# Substitutions in a minibinder against a cytokinin phosphoribohydrolase

The target was a cytokinin riboside 5'-monophosphate phosphoribohydrolase from Micromonosporaceae. Its binding site comprised the amino terminus, the ends of helices, nearby strands and an acidic loop.

Target sequence: MAAICVFCASSTTLAPGFLNLATATGAALAEAGHVLVSGGGRVGMMGAVAAGARGAGGHTVGIIPRQLQDREVADLDADELVVTETMADRKTLLIERSDAFVVLPGGLGTLDELFEVWTVAGLGFHPKPIIVVNADGFYDGLLAWLDRAVADGMVRADAVKAVTVVGDLDAALALL

Starting minibinder, 74 residues: MKFSPEMRRVMRAFNKAARALRAEGKKKGEEVAEQVREVYRKYFRKALKAPNAEEAKKIAEKGLREMREVLKNN

Modelled complex:
Amino acid sequence: MAAICVFCASSTTLAPGFLNLATATGAALAEAGHVLVSGGGRVGMMGAVAAGARGAGGHTVGIIPRQLQDREVADLDADELVVTETMADRKTLLIERSDAFVVLPGGLGTLDELFEVWTVAGLGFHPKPIIVVNADGFYDGLLAWLDRAVADGMVRADAVKAVTVVGDLDAALALL
Amino acid sequence: MKFSPEMRRVMRAFNKAARALRAEGKKKGEEVAEQVREVYRKYFRKALKAPNAEEAKKIAEKGLREMREVLKNN
Repeated sequence: MAAICVFCASSTTLAPGFLNLATATGAALAEAGHVLVSGGGRVGMMGAVAAGARGAGGHTVGIIPRQLQDREVADLDADELVVTETMADRKTLLIERSDAFVVLPGGLGTLDELFEVWTVAGLGFHPKPIIVVNADGFYDGLLAWLDRAVADGMVRADAVKAVTVVGDLDAALALL
Repeated sequence: MKFSPEMRRVMRAFNKAARALRAEGKKKGEEVAEQVREVYRKYFRKALKAPNAEEAKKIAEKGLREMREVLKNN
């Protein structure tokens, strides 16, 4: 059993395919015997991951800053809900409480979390796996940017190795 | 890995049963639901440390009995 943090979108106006992926991710982590760690909101993909995990009998941990409880609608059904004082404390605790990270399609908040955990890993502060699920090529543009950044010397090639990119959920589960 | 298919089944069943008991507690009030959740968390942590699925199941069953006692006493 491991604690798996999932980063994903919290927007309420997403295509059903994204919500289905989030639900399936939560359920699959629970079926594998993992604990879900999330941002603790119940809207969008974040809510769908938590509901999927609970529906499959998983244990859920939510970590939400005091300032976002209304905006993200705090997940009071979480088996553990931790309220932090700041967004920075949330990110720190998400890393501390987790053994690995799974990054699903998402927006700016998802990328903020991804780059936080990636940078910290690249500095050698943790060896925890970071897995990006590039579902239907969602992150192809980011990966193209990353290739350019490496070619131009803005990102070291060895820092790229801290993240593993996979094409689907099954491939991500195999790495956990 | 300590997490056999049997262990996964035990833990998932425990989580589902405990969640149902918490929902019953919520009908009696949020304080009762929180008491049930506190018992659940205690036994969840103990069951995770069990050496095998058989011992985890015994721990889970004890936790469920304690949660039911909370409901009976409120």

Each round modified the working design, meaning the best variant so far, and substitutions were carried forward only when they improved on it. All structures and changes in binding were computed, and none was checked by experiment.

## Round 1: K16R/Y40K

In binder helix 1, Lys16 lay against target Ala56 and Gly57. In helix 2, Tyr40 hydrogen-bonded to target His59 and touched Asp79. Predicted affinity increased, and both substitutions were kept.

Arg16 bonded to the target's Ala56 backbone, while Lys40 preserved the His59 bond and formed a salt bridge with Asp79. Binder Lys26 also gained a bridge to target Asp77, although binder Arg22 lost one to Asp79. Either substitution could have supplied the benefit.

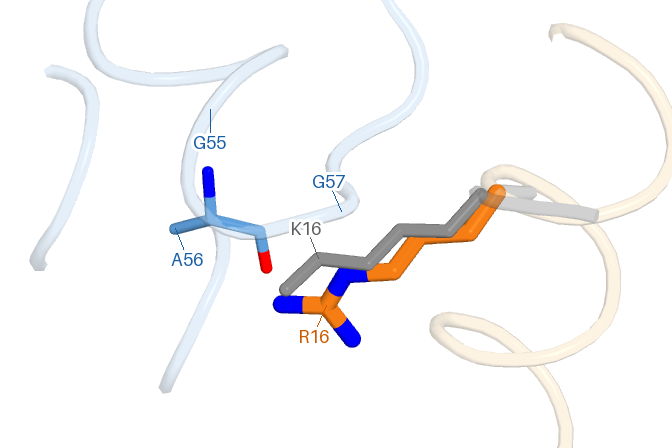
K16R beside target Gly55, Ala56 and Gly57, with the old side chain gray, the new one orange and target residues blue. Here and below, any dashes link polar atoms that lie close in one sampled model; the text counts only contacts that most of the models share.

## Round 2: F3W/R45K

Phe3, in the binder's opening loop, touched target Met1, and Arg45 in helix 2 grazed target Glu80. Predicted affinity was essentially unchanged, so neither substitution was retained. Trp3 additionally reached target Gly33, whereas Lys45 found no lasting partner.

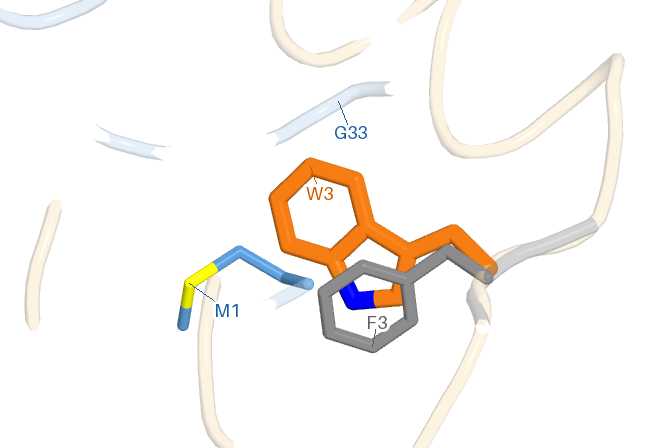
F3W with target Met1 and Gly33.

## Round 3: N15E/R41A

Asn15 in helix 1 bonded to the target's Gly57 backbone and touched His59; Arg41 in helix 2 paired with target Glu80. The variant was far inferior by the score and could not be placed reliably on the target. Glutamate cannot donate a hydrogen bond as asparagine does, and both substitutions made the binder more negative near an acidic loop, so either may have hurt.

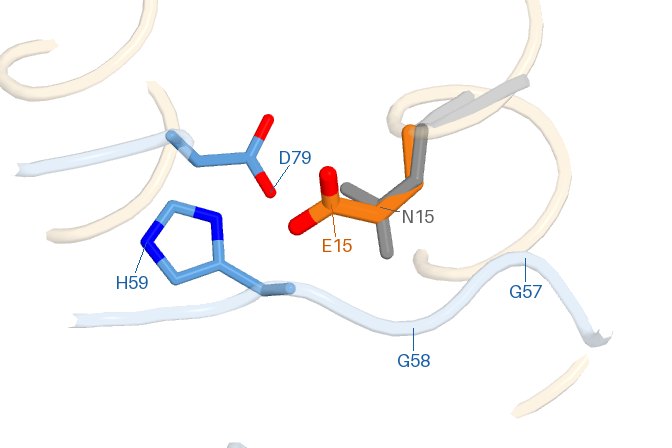
N15E with target Gly57, Gly58, His59 and Asp79.

## Round 4: R8A/R12M

On helix 1, Arg8 rested against target Ala32 and Gly33, and Arg12 against target Glu31 and Gly57. Predicted affinity decreased sharply, and no dependable arrangement of the complex emerged. One or both arginines probably helped seat the binder, since the carboxyl ends of helices tend to favor positive charge.

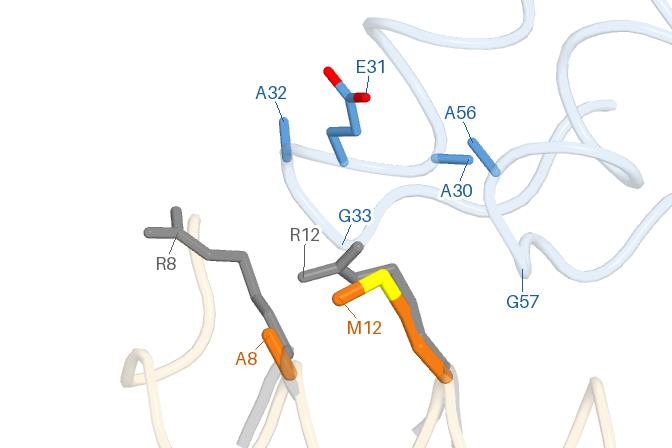
R8A and R12M near target Glu31, Ala32, Gly33 and Gly57.

## Round 5: F3A/R37Q

Phe3 contacted target Met1, while Arg37 in helix 2 bonded to the target's Ala78 backbone. Expected to be a stronger binder, this variant became the working design.

Ala3 still touched target Met1, now joined by binder Met11, and Gln37 bonded to the target's Asp79 backbone. Removing the ring may have let the terminus settle closer, but the two effects were not separated.

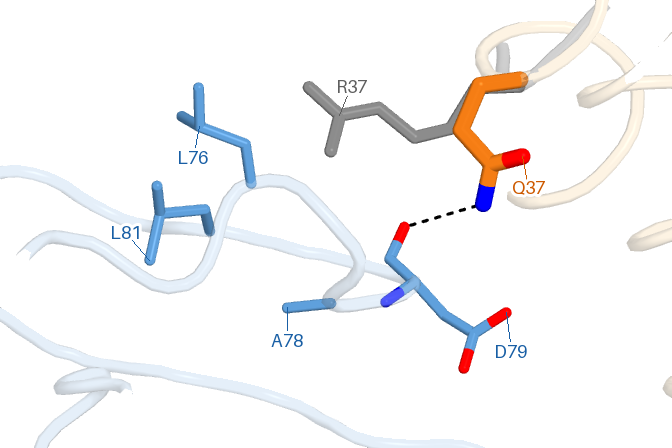
R37Q with target Leu76, Ala78, Asp79 and Leu81.

## Round 6: R8F/Q37L

Arg8 lay over target Ala32 and Gly33, and Gln37 held the target's Asp79 backbone. A large decrease in predicted affinity followed. Phe8 touched target Met1, Ala32 and Gly33, Leu37 met Asp79 without a hydrogen bond, and a backbone bond between the two chains' first residues disappeared. Nonpolar contact seemed a poor replacement for polar groups at one or both positions.

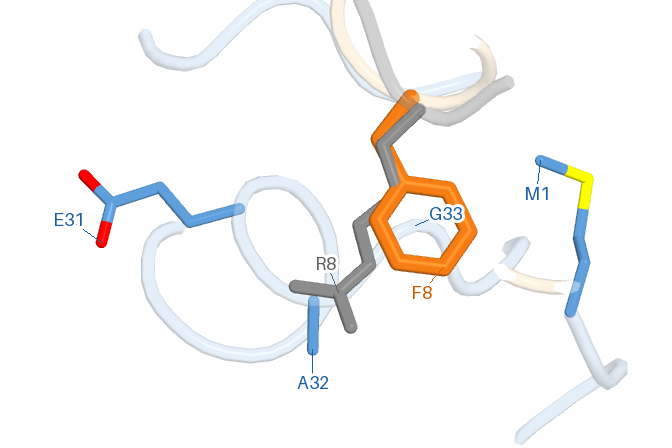
R8F with target Met1, Glu31, Ala32 and Gly33.

## Round 7: R45Y

Arg45 formed a salt bridge with target Glu80 at this stage. Tyrosine was superior by the score and was adopted. It lay against target Glu80 and hydrogen-bonded to both Glu80 and Arg97. A hydroxyl can both donate and accept, which likely suited these oppositely charged partners.

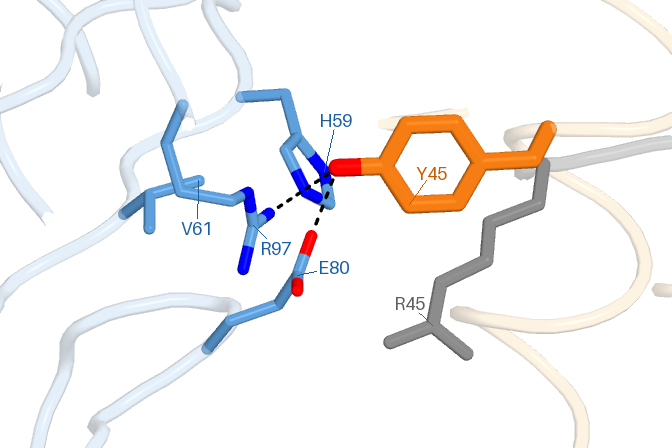
R45Y with target His59, Val61, Glu80 and Arg97.

## Round 8: K2W/R12S

Lys2 in the opening loop brushed target Leu176. Arg12 bonded to the target's Glu31 backbone and touched Gly57. Predicted affinity decreased. Trp2 reached target Met1 and the Leu176 backbone, but Ser12 made only faint contact, suggesting that the loss of arginine's reach outweighed the additions.

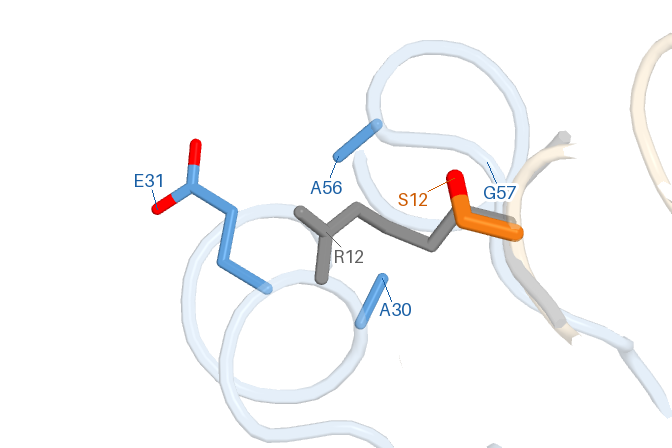
R12S with target Ala30, Glu31, Ala56 and Gly57.

## Round 9: K40S

Lys40 linked target His59 and Asp79 through a hydrogen bond and a salt bridge. The serine variant was expected to be a much weaker binder. Ser40 held neither partner, presumably because it was too short and lacked the charge.

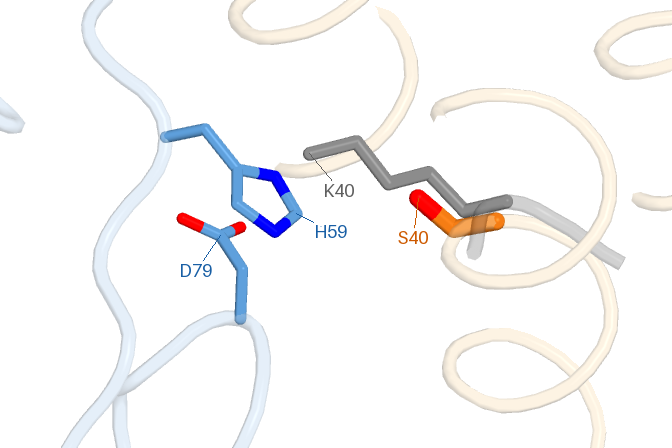
K40S with target His59 and Asp79.

## Round 10: R19E/L48Y

Arg19 in helix 1 paired with target Asp79 and bonded to the Gly58 backbone, despite lying beside the target's positive Arg54. Leu48 in helix 2 touched target Met1. Predicted affinity decreased steeply.

Glu19 bridged to target Arg54 but now faced the like charge of Asp79. Tyr48 added backbone bonds to target Met1 and Ala2 and reached Val35. Repulsion from Asp79 was a plausible cause, though the bulkier tyrosine could also have contributed.

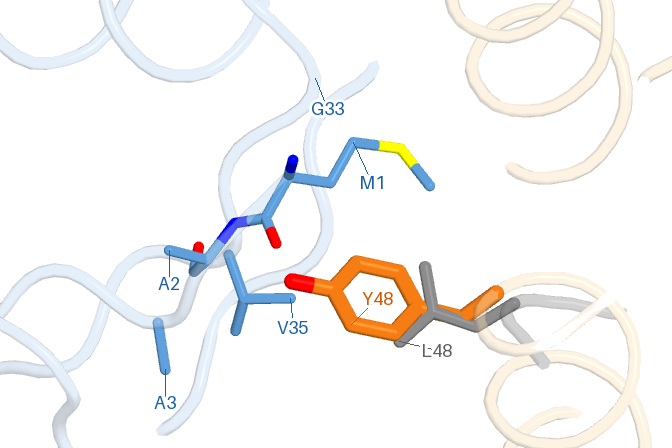
L48Y with target Met1, Ala2 and Val35.

## Round 11: A3Y/R16K

Ala3 touched target Met1, and Arg16 bonded to the target's Ala56 backbone while resting on Gly57. This pair was inferior by the score. Tyr3 kept the terminal contact, but Lys16 had no stable partner. Arginine's longer, forked side chain may have reached the backbone more readily.

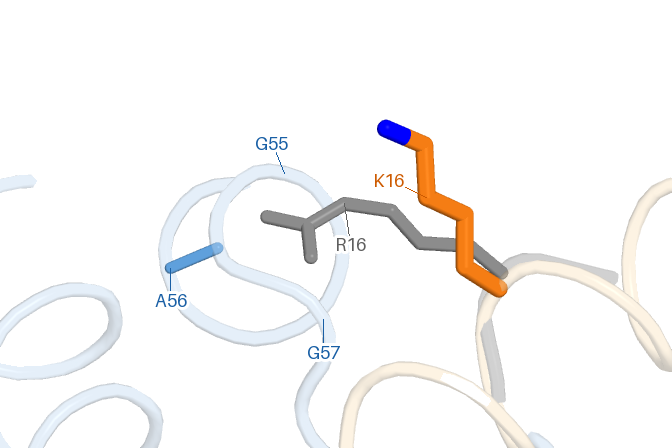
R16K with target Gly55, Ala56 and Gly57.

## Round 12: R8W/R22L

Arg8 covered target Ala32 and Gly33, while Arg22, farther along helix 1, bonded to the backbone of target Leu76, Asp77 and Ala78. A far weaker binder was predicted, with its position on the target uncertain. Leucine's side chain could not supply those bonds, and tryptophan may have fitted poorly at the helix end.

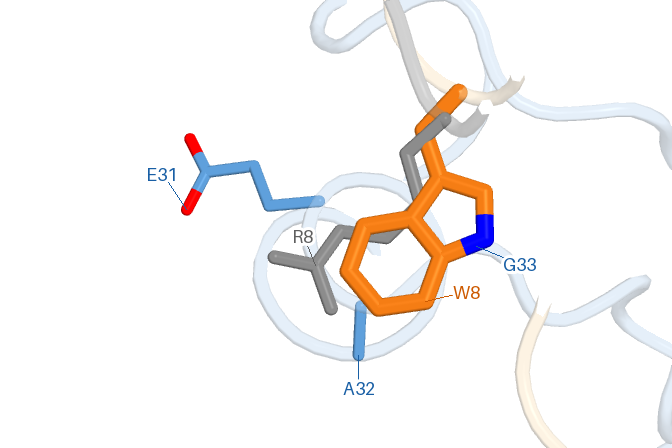
R8W with target Glu31, Ala32 and Gly33.

## Round 13: R19K/K26I

Arg19 and Lys26, both in helix 1, formed salt bridges with target Asp79 and Asp77, respectively. Predicted affinity decreased greatly. Lys19 merely skimmed target Arg54, and Ile26 made no persistent contact. Losing both links to the acidic loop probably explained the drop.

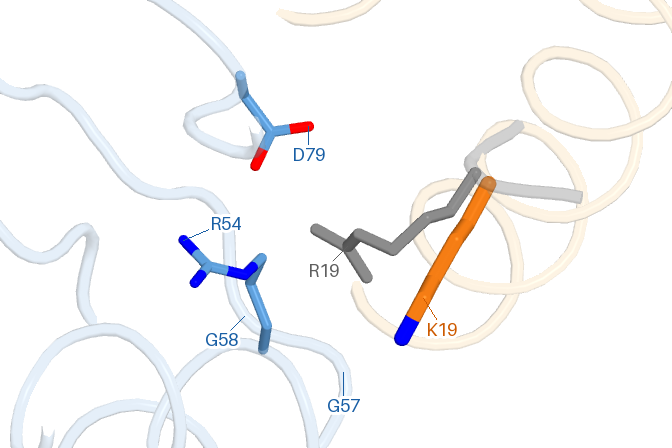
R19K with target Arg54, Gly57, Gly58 and Asp79.

## Round 14: R41V

Arg41 bonded to the target's Asp79 backbone and leaned on Glu80. Predicted affinity increased, and valine entered the working design. Val41 retained only the contact with target Glu80, so the contacts alone did not explain the gain. A compact side chain may have cost less to immobilize.

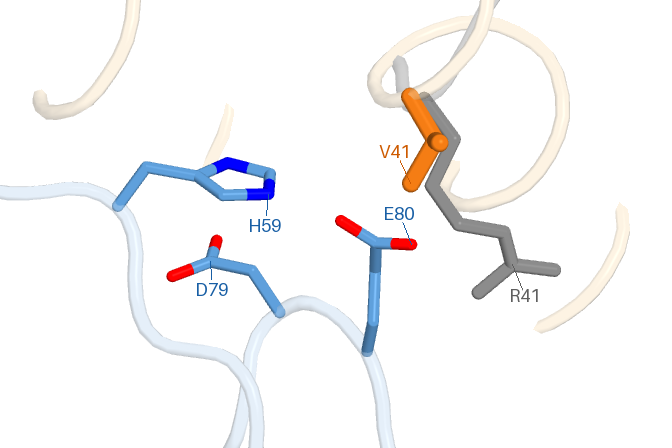
R41V with target His59, Asp79 and Glu80.

## Round 15: N15Y

Asn15 hydrogen-bonded to the backbone of target Gly57. Tyrosine was far inferior by the score and yielded no trustworthy bound structure. The position apparently needed a small hydrogen-bond donor, a reading also consistent with round 3.

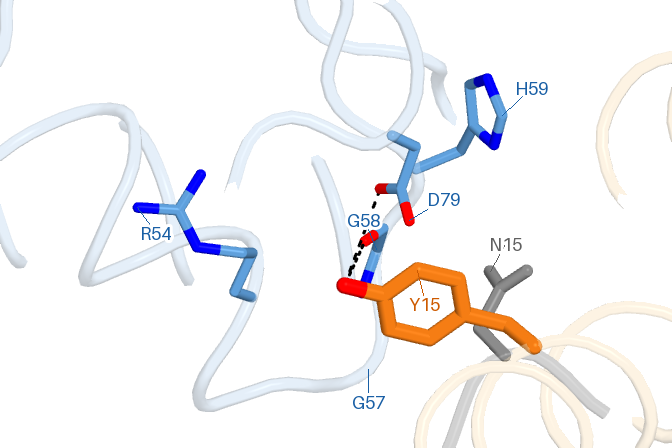
N15Y with target Gly57, Gly58 and His59.

## Round 16: A3P

Ala3 by now had only marginal contact with target Met1. The proline variant was about level by the score, so alanine stayed. Pro3 rested against that methionine, but the contact seemed to add little.

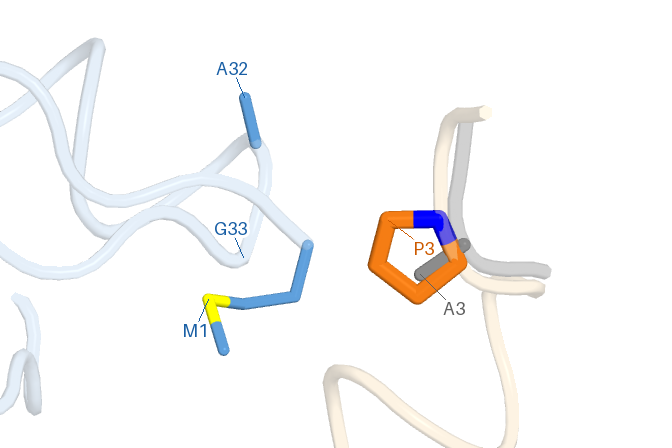
A3P with target Met1, Ala32 and Gly33.

## Round 17: M7R/R19H

Met7 in helix 1 had no regular partner, whereas Arg19 engaged target Arg54, Gly58 and Asp79. Predicted affinity hardly moved, and the working design stood.

Arg7 grazed target Met1, and His19 hydrogen-bonded to target Asp79. Unlike glutamate or lysine, histidine preserved a favorable link to that aspartate, which may explain why it was tolerated.

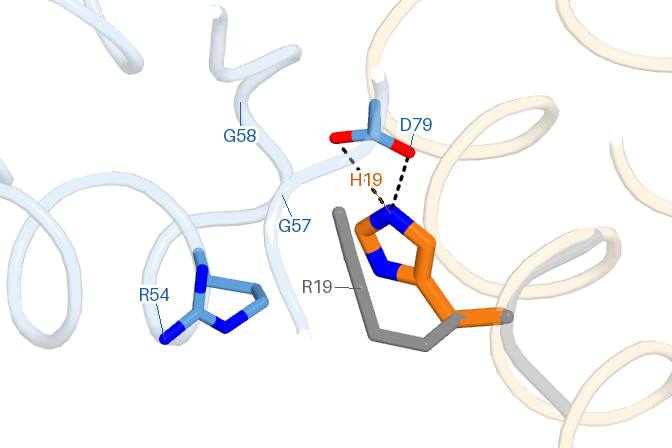
R19H with target Arg54, Gly57, Gly58 and Asp79.

## Round 18: Q37R/L48A

Gln37 bonded to the target's Asp79 backbone, and Leu48 touched target Met1. The variant was expected to be a stronger binder, and both substitutions were kept.

Arg37 maintained the bond and also lay against target Asp79. Ala48 still touched target Met1, as binder Phe44 and Tyr45 now did. Added charge near the acidic loop, more room for the terminus, or both may have helped.

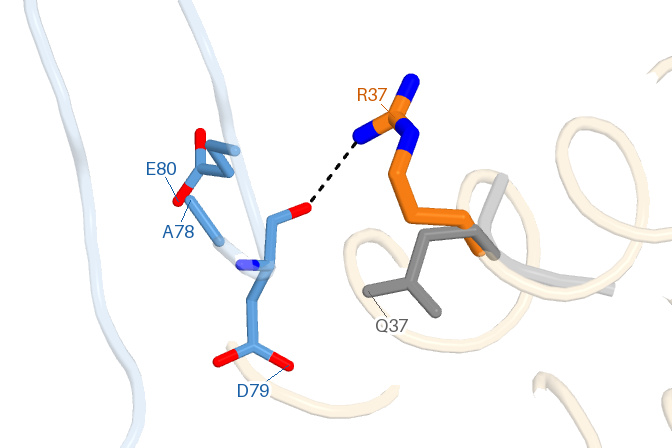
Q37R with target Ala78, Asp79 and Glu80.

## The final design: F3A/K16R/Y40K/R41V/R45Y/L48A

The best design came from round 18 and was far superior to the start by the score. Position 37 had returned to its original arginine.

Final sequence: MKASPEMRRVMRAFNRAARALRAEGKKKGEEVAEQVREVKVKYFYKAAKAPNAEEAKKIAEKGLREMREVLKNN

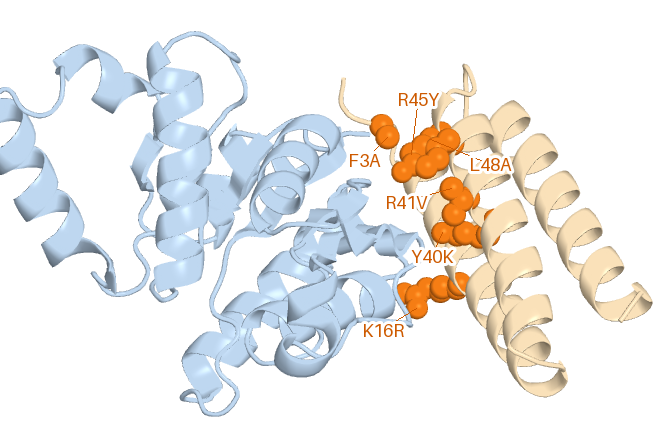
The final complex, with the target pale blue, the binder pale orange and side chains that differ from the start as orange spheres.

## What this target wants from a binder

The predictions favored long, positive side chains facing the target's acidic loop. Binder Lys40, engaging target His59 and Asp79, had the most direct support. Arg22 and Lys26 held the same loop but were changed only in paired substitutions. Position 19 did best with a partner for target Asp79, either arginine or histidine, and position 37 with a hydrogen-bond donor.

At the target's helix ends, the models preferred a compact Asn15 on the binder, flanked by arginines at 8, 12 and 16. On helix 2, they favored Val41 against target Glu80 and Tyr45 between target Glu80 and Arg97. Binder Phe44, never varied, covered target Met1, Val35 and His59, and alanine sufficed at 3 and 48.

The predictions argued against shortening Lys40, enlarging Asn15, placing acids near target Asp79, or replacing helix 1's basic contact residues with nonpolar ones. No variant that introduced a larger aromatic side chain at the target's amino terminus through position 2, 3, 8 or 48 increased predicted affinity, even when it gained contacts.